# Reading a nanobody interface with an Acinetobacter DUF488 protein

The starting design is a nanobody (VHH) with no reliably predicted way of sitting on its target, a DUF488 family protein from Acinetobacter.

Target sequence: MQIQIKRAYSPVTAEDGLRILVDRLWPRGIKKQDAKIDLWPKEITPSTVLRQSYHQDLIGWEEFRAKYLLELMQHPETLAELRRLGQQNNISLITAAKNTSQNHAVVLKHYLEHPEEENT

Starting nanobody: QWQLVESGGGLVQAGGSLRLSCTASGFSSSSYIMGWYRQTAGNEREWVAFIKPDGGTNYADSVKGRFTISRDNAKNTVYLQMNSLKPEDTAVYYCATYELDDVLPKSWGQGTPVTVSS

Predicted starting complex, target first:
Amino acid sequence: MQIQIKRAYSPVTAEDGLRILVDRLWPRGIKKQDAKIDLWPKEITPSTVLRQSYHQDLIGWEEFRAKYLLELMQHPETLAELRRLGQQNNISLITAAKNTSQNHAVVLKHYLEHPEEENT
Amino acid sequence: QWQLVESGGGLVQAGGSLRLSCTASGFSSSSYIMGWYRQTAGNEREWVAFIKPDGGTNYADSVKGRFTISRDNAKNTVYLQMNSLKPEDTAVYYCATYELDDVLPKSWGQGTPVTVSS
């Protein structure tokens, strides 16, 4: 299983495997046909309130990360299915986020790769 | 009421081919992601392939190059062409449908059994 994070504006390649959009909103300026998105599990994207709080600088990164992890814990079946799909193909988590090291997709990737940490 | 009916399963020798069909009723399958899953006794269902409304396809690594998913919108039917079959392909094959915004299938067929003998 190989999970990568790709920006929505990066070229689509066959090595991407399953292309899973992890943003709550569709990326601006990208047509559905061109994005080649396979799945868009909106329920495991950051909630609107959480996303807006972070973008408006009402909370910092560590608080965003902690709250997003709590949101993920509410969808164990969806995360289990994503892990199962990743056992059968490569996965690309697709996001429009500009910060490549501090974004919700990084949090989700770690959570998918470390099921042993769900109880911490 | 949405229904999915699989057909085309059976007994085949290793190296052989089968074509599975999944006919949808109660909805237009061309508007949804249509997929194939398979299950052996005592194991979880595993994903095999899917086809998107735009015609794009994807496959599990274990079947790439051997299986082909296709769609005939006029017949509201999805096909799985299975070539170069192996004993490990033995399973009950299920057709499923998703909405784009959910990784969990919304509807399943009853399954069609496939047995590949060595």
């Amino acid at each position: 299983m190989q999970i990568q994070i790709k920006r929505a504006y990066s070229p689509v390649t066959a090595e991407d495997g399953l292309r899973i959009l992890v943003d709550r909103l569709w990326p601006r300026g990208i047509k559905k046909q061109d994005a080649k998105i396979d799945l868009w599990p909106k329920e495991i994207t950051p909630s609107t309130v959480l996303r807006q709080s972070y973008h408006q600088d009402l909370i910092g990164w560590e608080e965003f990360r902690a709250k997003y992890l709590l949101e993920l814990m509410q969808h164990p079946e969806t995360l289990a299915e994503l892990r199962r799909l990743g056992q059968q193909n490569n996965i690309s988590l697709i996001t429009a986020a500009k910060n490549t090291s501090q974004n919700h997709a990084v949090v989700l990737k770690h959570y998918l790769e470390h099921p042993e940490e769900e109880n911490t | 009421q949405w229904q999915l009916v699989e057909s085309g399963g059976g007994l085949v020798q290793a190296g052989g081919s089968l074509r599975l069909s999944c006919t949808a009723s109660g909805f237009s399958s061309s508007s949804y992601i249509m997929g194939w899953y398979r299950q052996t006794a005592g194991n979880e269902r595993e994903w095999v392939a899917f086809i998107k409304p735009d015609g794009g396809t994807n496959y599990a690594d274990s079947v790439k190059g051997r299986f082909t998913i296709s769609r005939d919108n006029a017949k509201n039917t999805v096909y799985l062409q299975m070539n170069s079959l192996k004993p490990e392909d033995t399973a009950v094959y299920y057709c499923a449908t998703y909405e784009l915004d959910d990784v969990l299938p919304k509807s399943w067929g009853q399954g069609t059994p496939v047995t590949v003998s060595s």

All structures and binding effects here are computed, not measured. Each step makes one or two swaps in the incumbent, the best design so far. Residues are numbered sequentially along each chain, without an antibody numbering scheme, and CDR1, CDR2 and CDR3 are the binder's variable loops.

## CDR1 and CDR3

Step 1. The binder's I33, in CDR1, has no dependable contacts to start from. What does I33M do?

Result: Predicted binding is greatly improved, and this design becomes the incumbent. M33 rests against target L18, in a strand, and L39, in a loop. Its flexible, unbranched chain probably fits these leucines better than branched isoleucine does.

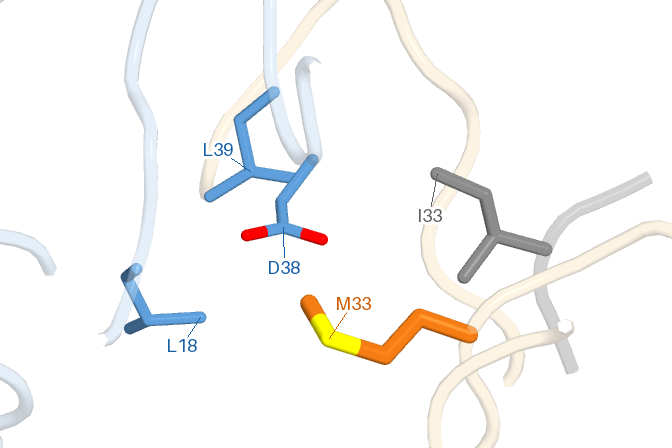
I33M, with the old side chain gray, the new one orange, and target L18, D38 and L39 blue. The close-ups each come from a single predicted structure, whose polar contacts are dashed; a bond that most other predictions lack is treated as absent in the text.

Step 2. In CDR3, D101 only grazes target W40, P41 and K42. How does the hydrophobic swap D101L fare?

Result: It comes out behind in the prediction. L101 meets target L39 and W40 and forms a backbone hydrogen bond with W40, but the binder's L100 loses that same bond and its contacts with target I37 and L39. The new leucine seems to displace its neighbor.

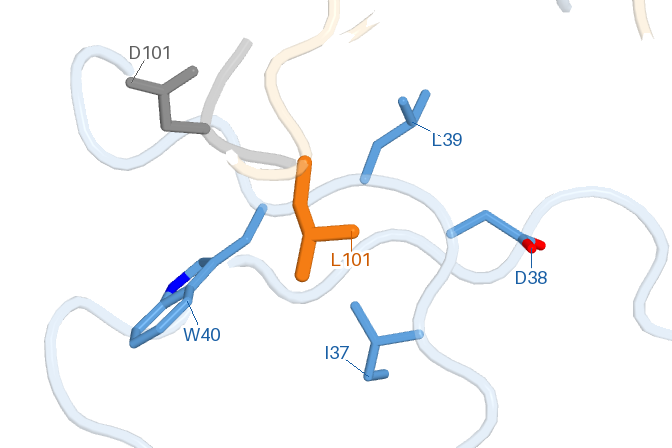
D101L beside target I37, D38, L39 and W40.

Step 3. V103 in CDR3 nestles among target L39, P41 and the helix residues T78, E81 and L82. What follows from V103A?

Result: The swap is expected to reduce affinity sharply. A103 reaches only target P41 and L82, probably leaving a hollow underfilled. A new hydrogen bond from binder Y98 to target E81 does not compensate.

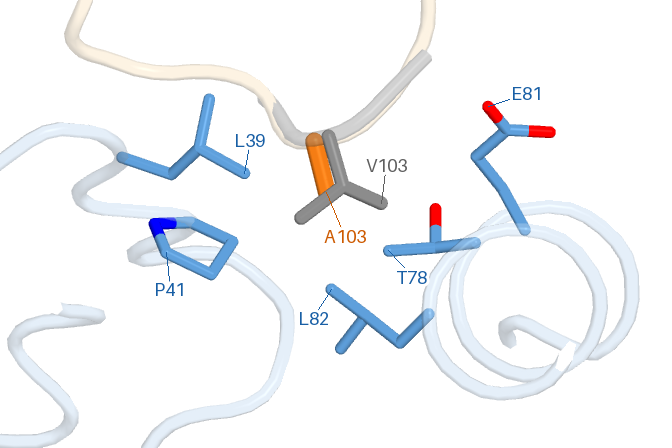
V103A among target L39, P41, T78, E81 and L82.

## Around target D38

Step 4. K52 in CDR2 lies against target D38, forms a salt bridge with it, and hydrogen-bonds to the backbone of target G17. What happens with K52D?

Result: It is strongly disfavored by the calculation, and the binder no longer has a reliable placement. Repulsion between the new aspartate and target D38 is the likely cause.

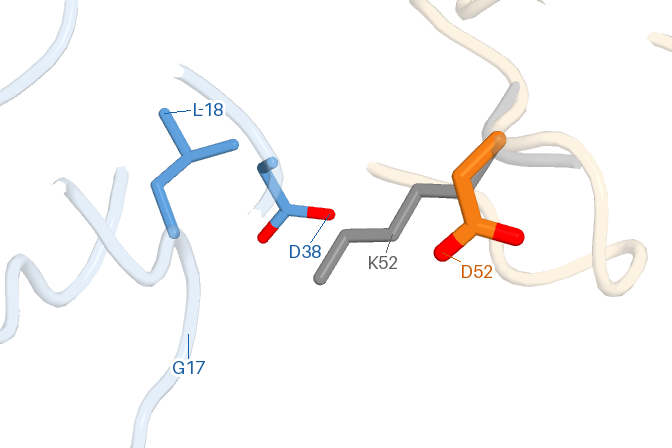
K52D laid onto the earlier design's pose, near target G17, L18 and D38.

Step 5. While K52 engages target G17 and D38, CDR3's D102 sits near the similarly charged target E43. What do K52R and D102S do together?

Result: The pair is expected to enhance affinity, and both swaps are carried forward. R52 keeps lysine's contacts, and S102 skims target L39. Binder D54 gains a salt bridge with target K36, while some contacts with target Q88 and N89 disappear. Relief of charge repulsion may help, but neither swap can be credited alone.

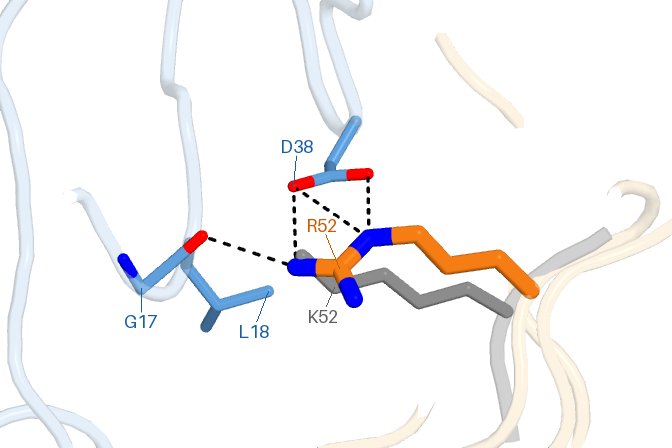
K52R with target G17, L18 and D38.

Step 6. The binder's M33 leans on target L18 and L39. How does an aromatic ring, M33Y, compare?

Result: It comes out far behind in the prediction. Y33 merely brushes target I37 and D38, and binder R52 loses its bond to target G17 and moves near the positive target K36. The ring appears too bulky, shifting the whole binder.

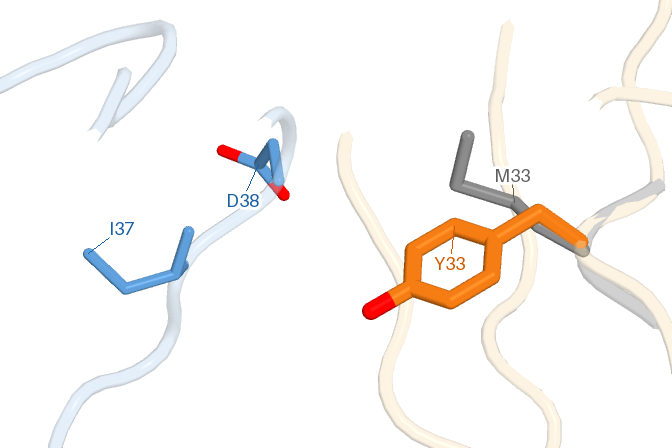
M33Y near target I37 and D38, with the old binder laid onto the new pose.

## The target's loop, helix and strand

Step 7. L100 in CDR3 touches target L39 and W40, and its backbone hydrogen-bonds to that of W40. What does L100M change?

Result: Predicted binding is essentially unchanged, so the incumbent stays. M100 keeps those interactions and also reaches target W26 and I37, but the extra contact apparently adds little.

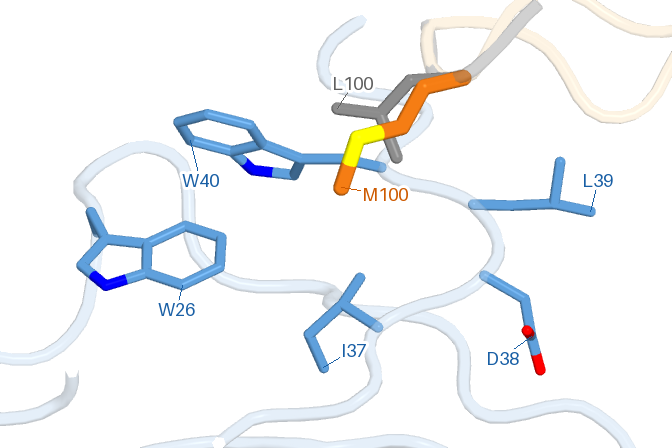
L100M with target W26, I37, D38, L39 and W40.

Step 8. F50 in CDR2 contacts target L18, while L104 in CDR3 lies along the target helix at E77, T78 and E81. What comes of F50L with L104R?

Result: The pair is computed to be highly unfavorable. R104 forms a salt bridge with target E77, but L50 now meets target D38. Binder M33 loses target L18, and R52 loses its bond to target G17. Disruption around the strand may outweigh the new charge pair, though the swaps cannot be separated.

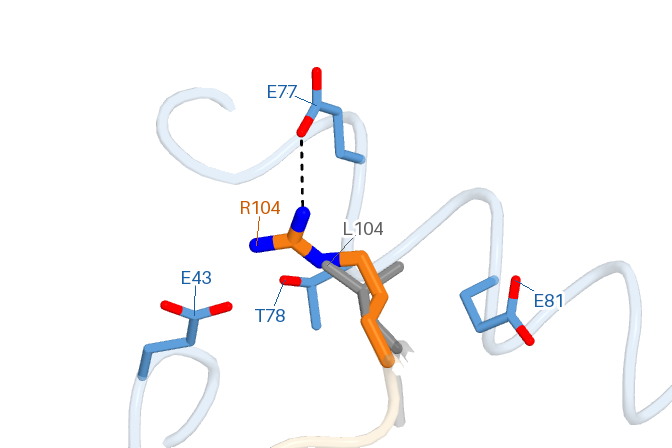
L104R beside target E43, E77, T78 and E81.

Step 9. What if the binder's F50, resting on target L18, acquires a hydroxyl through F50Y?

Result: Predicted binding is reduced. Y50 still touches target L18, and binder W47 gains a backbone hydrogen bond to target Q88, so the contacts do not explain the loss.

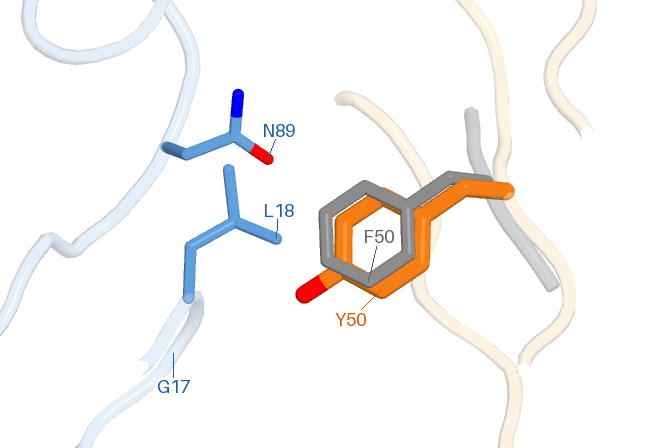
F50Y near target G17, L18 and N89.

Step 10. Binder M33 covers target L18 and L39, whereas Y59 in CDR2 scarcely reaches target Q88. How do M33N and Y59T fare?

Result: Together they are expected to reduce affinity greatly. N33 hydrogen-bonds to the backbone of target D38, and T59 grazes target N89. Binder R52 loses its bond to target G17, and Y98 leaves target L39. Uncovering the leucines is a plausible cause, although Y59T may contribute.

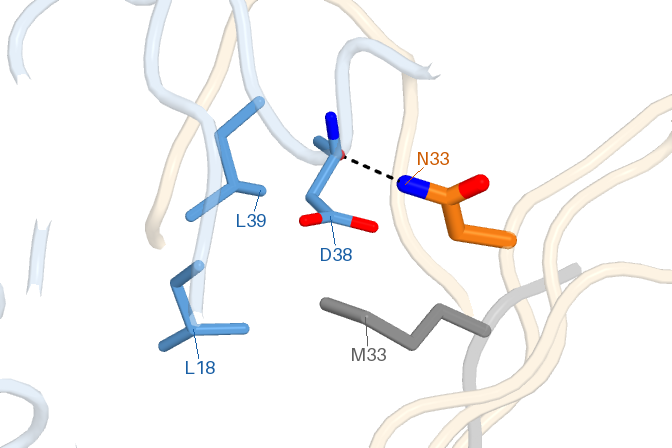
M33N with target L18, D38 and L39.

Step 11. N58 in CDR2 makes only glancing contact with target G17 and N89. What is the effect of N58L?

Result: It comes out ahead in the prediction and joins the incumbent. L58 settles against target G17 and L18, while binder W47, Y59 and D61 gain backbone-mediated hydrogen bonds with target L85, N89 and Q88, respectively. Leucine probably extends the hydrophobic patch and helps seat the nearby framework.

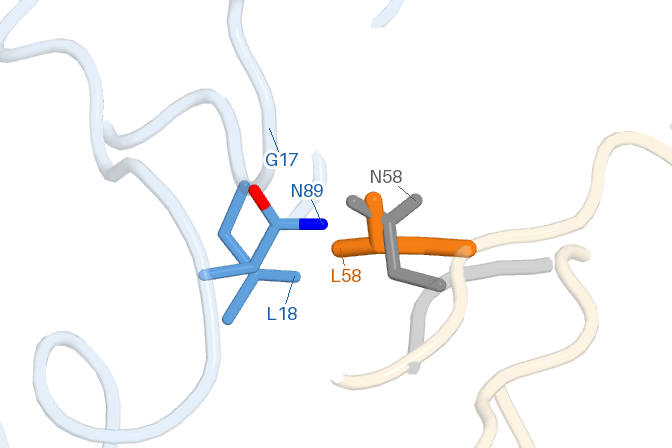
N58L beside target G17, L18 and N89.

## CDR3 along the target loop

Step 12. Binder L100 now contacts target I37, L39 and W40, with its backbone bonded to W40. What happens when L100G removes the side chain?

Result: Predicted binding stays about level, and L100 is retained. G100 preserves only the backbone hydrogen bond. Taken with L100M, this suggests that the side chain matters little here.

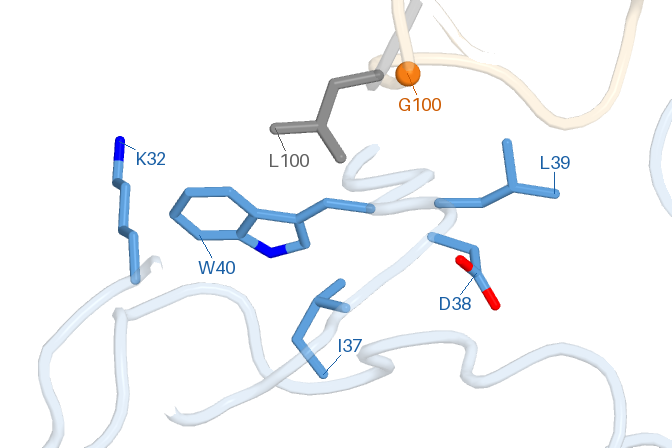
L100G with target K32, I37, D38, L39 and W40.

Step 13. Binder F50 touches target L18 and L85, and CDR3's Y98 touches target L39. What do F50M and Y98V do?

Result: The calculation strongly disfavors them. M50 keeps only target L18, and V98 hardly reaches L39. Binder M33 also loses target L39, and framework E44 loses its salt bridge with target R84. One or both rings probably support the wider interface.

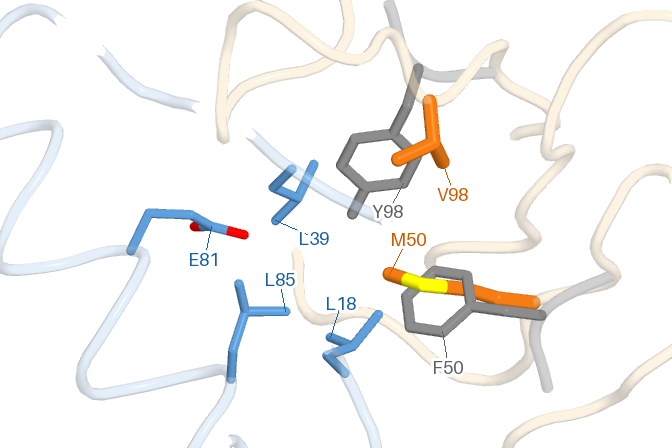
F50M and Y98V among target L18, L39, E81 and L85.

Step 14. Binder D101 lies at the fringe of target W40 and P41. How does D101S compare?

Result: The swap is computed to be roughly neutral and is not kept. S101 makes the same faint contacts. Unlike leucine, a small polar residue seems to leave the neighboring backbone pairing alone.

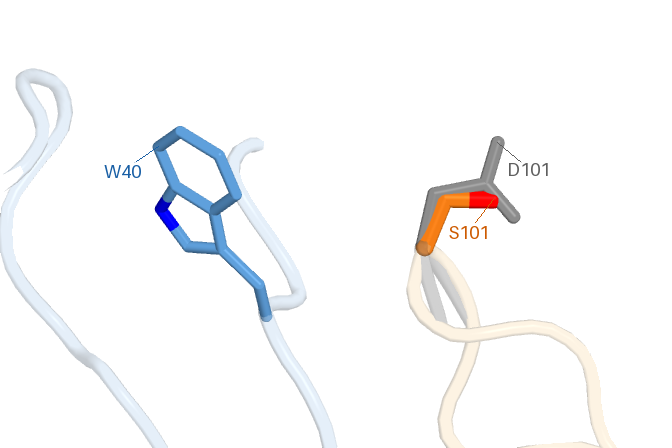
D101S near target W40.

## CDR contacts at target D38 and E81

Step 15. Binder R52 pairs with target D38 and bonds to the G17 backbone, while L104 meets target E77 and E81. What follows from R52K with L104I?

Result: Predicted affinity is about the same, and the incumbent stands. K52 keeps the salt bridge without the G17 bond, I104 keeps leucine's partners, and binder M33 loses touch with target D38. Either positive residue appears workable at position 52.

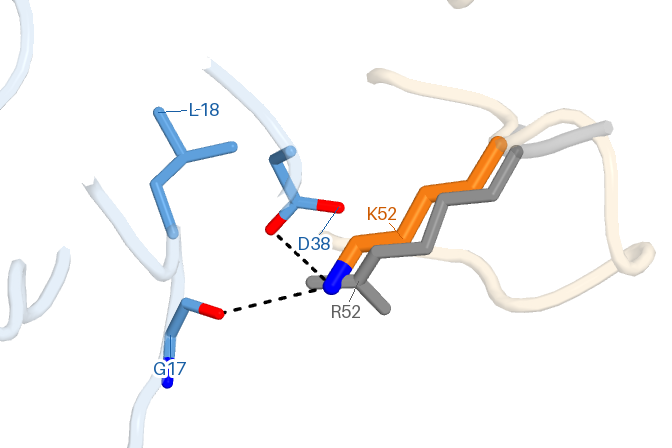
R52K with target G17, L18 and D38.

Step 16. Binder M33 contacts target L18, D38 and L39, and R52 engages target G17 and D38. What about combining M33Y with R52K?

Result: Predicted binding is greatly reduced, and no trustworthy pose emerges. Tyrosine is the likelier cause, given its effect alone in step 6.

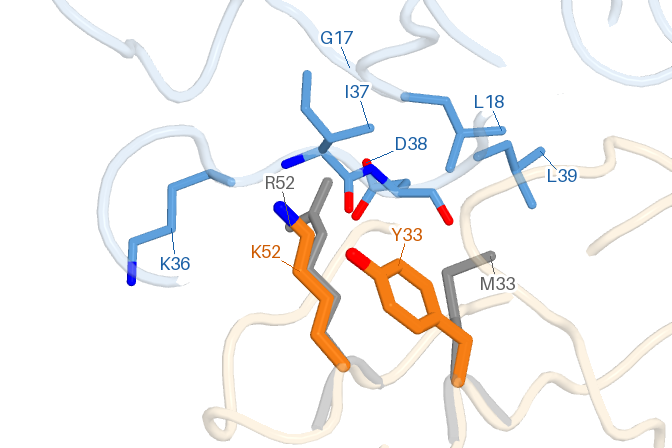
R52K and M33Y laid onto the earlier design's pose, near target G17, L18, K36, I37, D38 and L39.

Step 17. P105 in CDR3 only skims target E81. What does P105L do?

Result: It is computed to be unfavorable. L105 finds no lasting target contact. Framework R45 gains a salt bridge with target E81 but also presses against the positive target R84. Proline's rigidity may help shape CDR3.

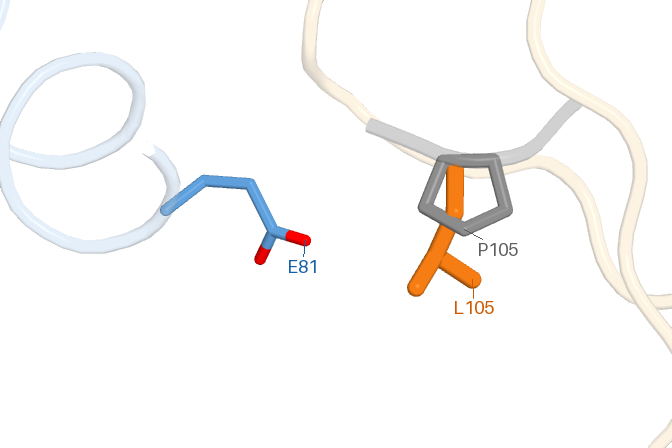
P105L near target E81.

Step 18. Binder R52 has its salt bridge to target D38 and its hydrogen bond to target G17. How does the uncharged R52L fare?

Result: It falls far behind in the prediction. L52 still touches target D38 but makes neither polar interaction, and binder A60 and D61 lose their hold on target Q88. Together with K52D, this points to a need for positive charge.

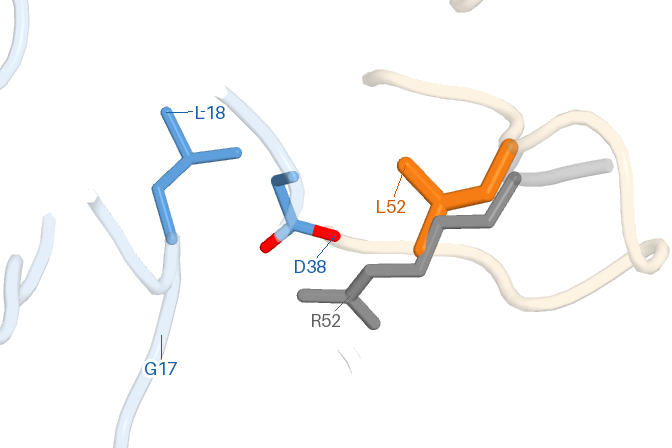
R52L beside target G17, L18 and D38.

Step 19. Binder L104 lies against target E77 and E81. What happens with the polar swap L104N?

Result: Predicted binding is about unchanged, and L104 stays. N104 just brushes target E81, and binder M33 loses contact with target L39. Leucine's contact with these glutamates seems dispensable.

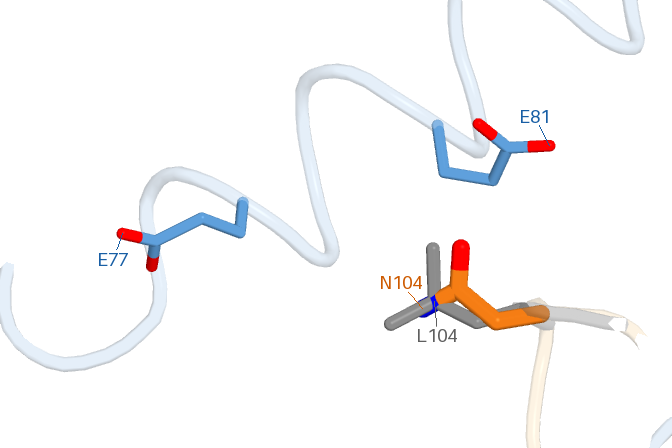
L104N with target E77 and E81.

## The whole interface

The best design is the incumbent from step 11, carrying I33M, K52R, N58L and D102S. It comes out far ahead of the start in the prediction, with a confidently modelled interface.

Final nanobody: QWQLVESGGGLVQAGGSLRLSCTASGFSSSSYMMGWYRQTAGNEREWVAFIRPDGGTLYADSVKGRFTISRDNAKNTVYLQMNSLKPEDTAVYYCATYELDSVLPKSWGQGTPVTVSS

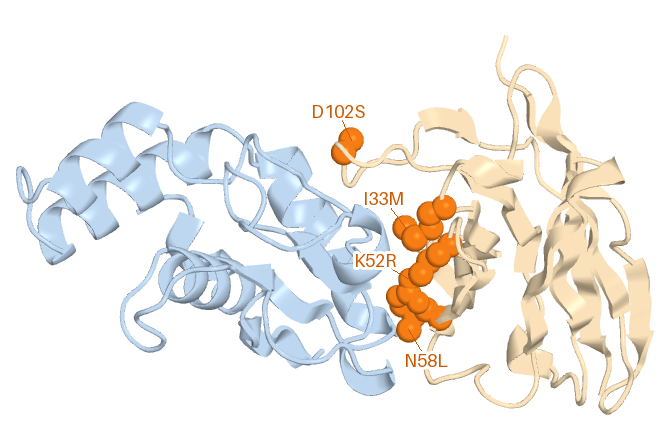
The final complex, with the target pale blue, the binder pale orange, and side chains that differ from the start as orange spheres.

The predictions favor a binder that covers target L18 and L39 with well-fitted hydrophobic side chains: flexible methionine at 33, phenylalanine at 50 and leucine at 58. Y98 also lies on this patch, though no swap tests it alone. Valine at 103 fills the space between the target's loop and helix, and position 52 needs arginine or lysine facing target D38.

Around this core, binder D54 and E44 form salt bridges with target K36 and R84, while binder W47 and residues 59 to 61 engage target L85, Q88 and N89. The individual contributions of these contacts are untested. Binder position 100 appears to work through its backbone bond to target W40, position 101 accepts aspartate or serine, and position 104 tolerates asparagine.

The predictions argue against tyrosine or isoleucine at binder position 33, acidic or hydrophobic residues at 52, tyrosine at 50, and shrinking V103. They also disfavor leucine at 101 or 105, so added hydrophobicity seems to help only where it fits without disturbing its neighbors.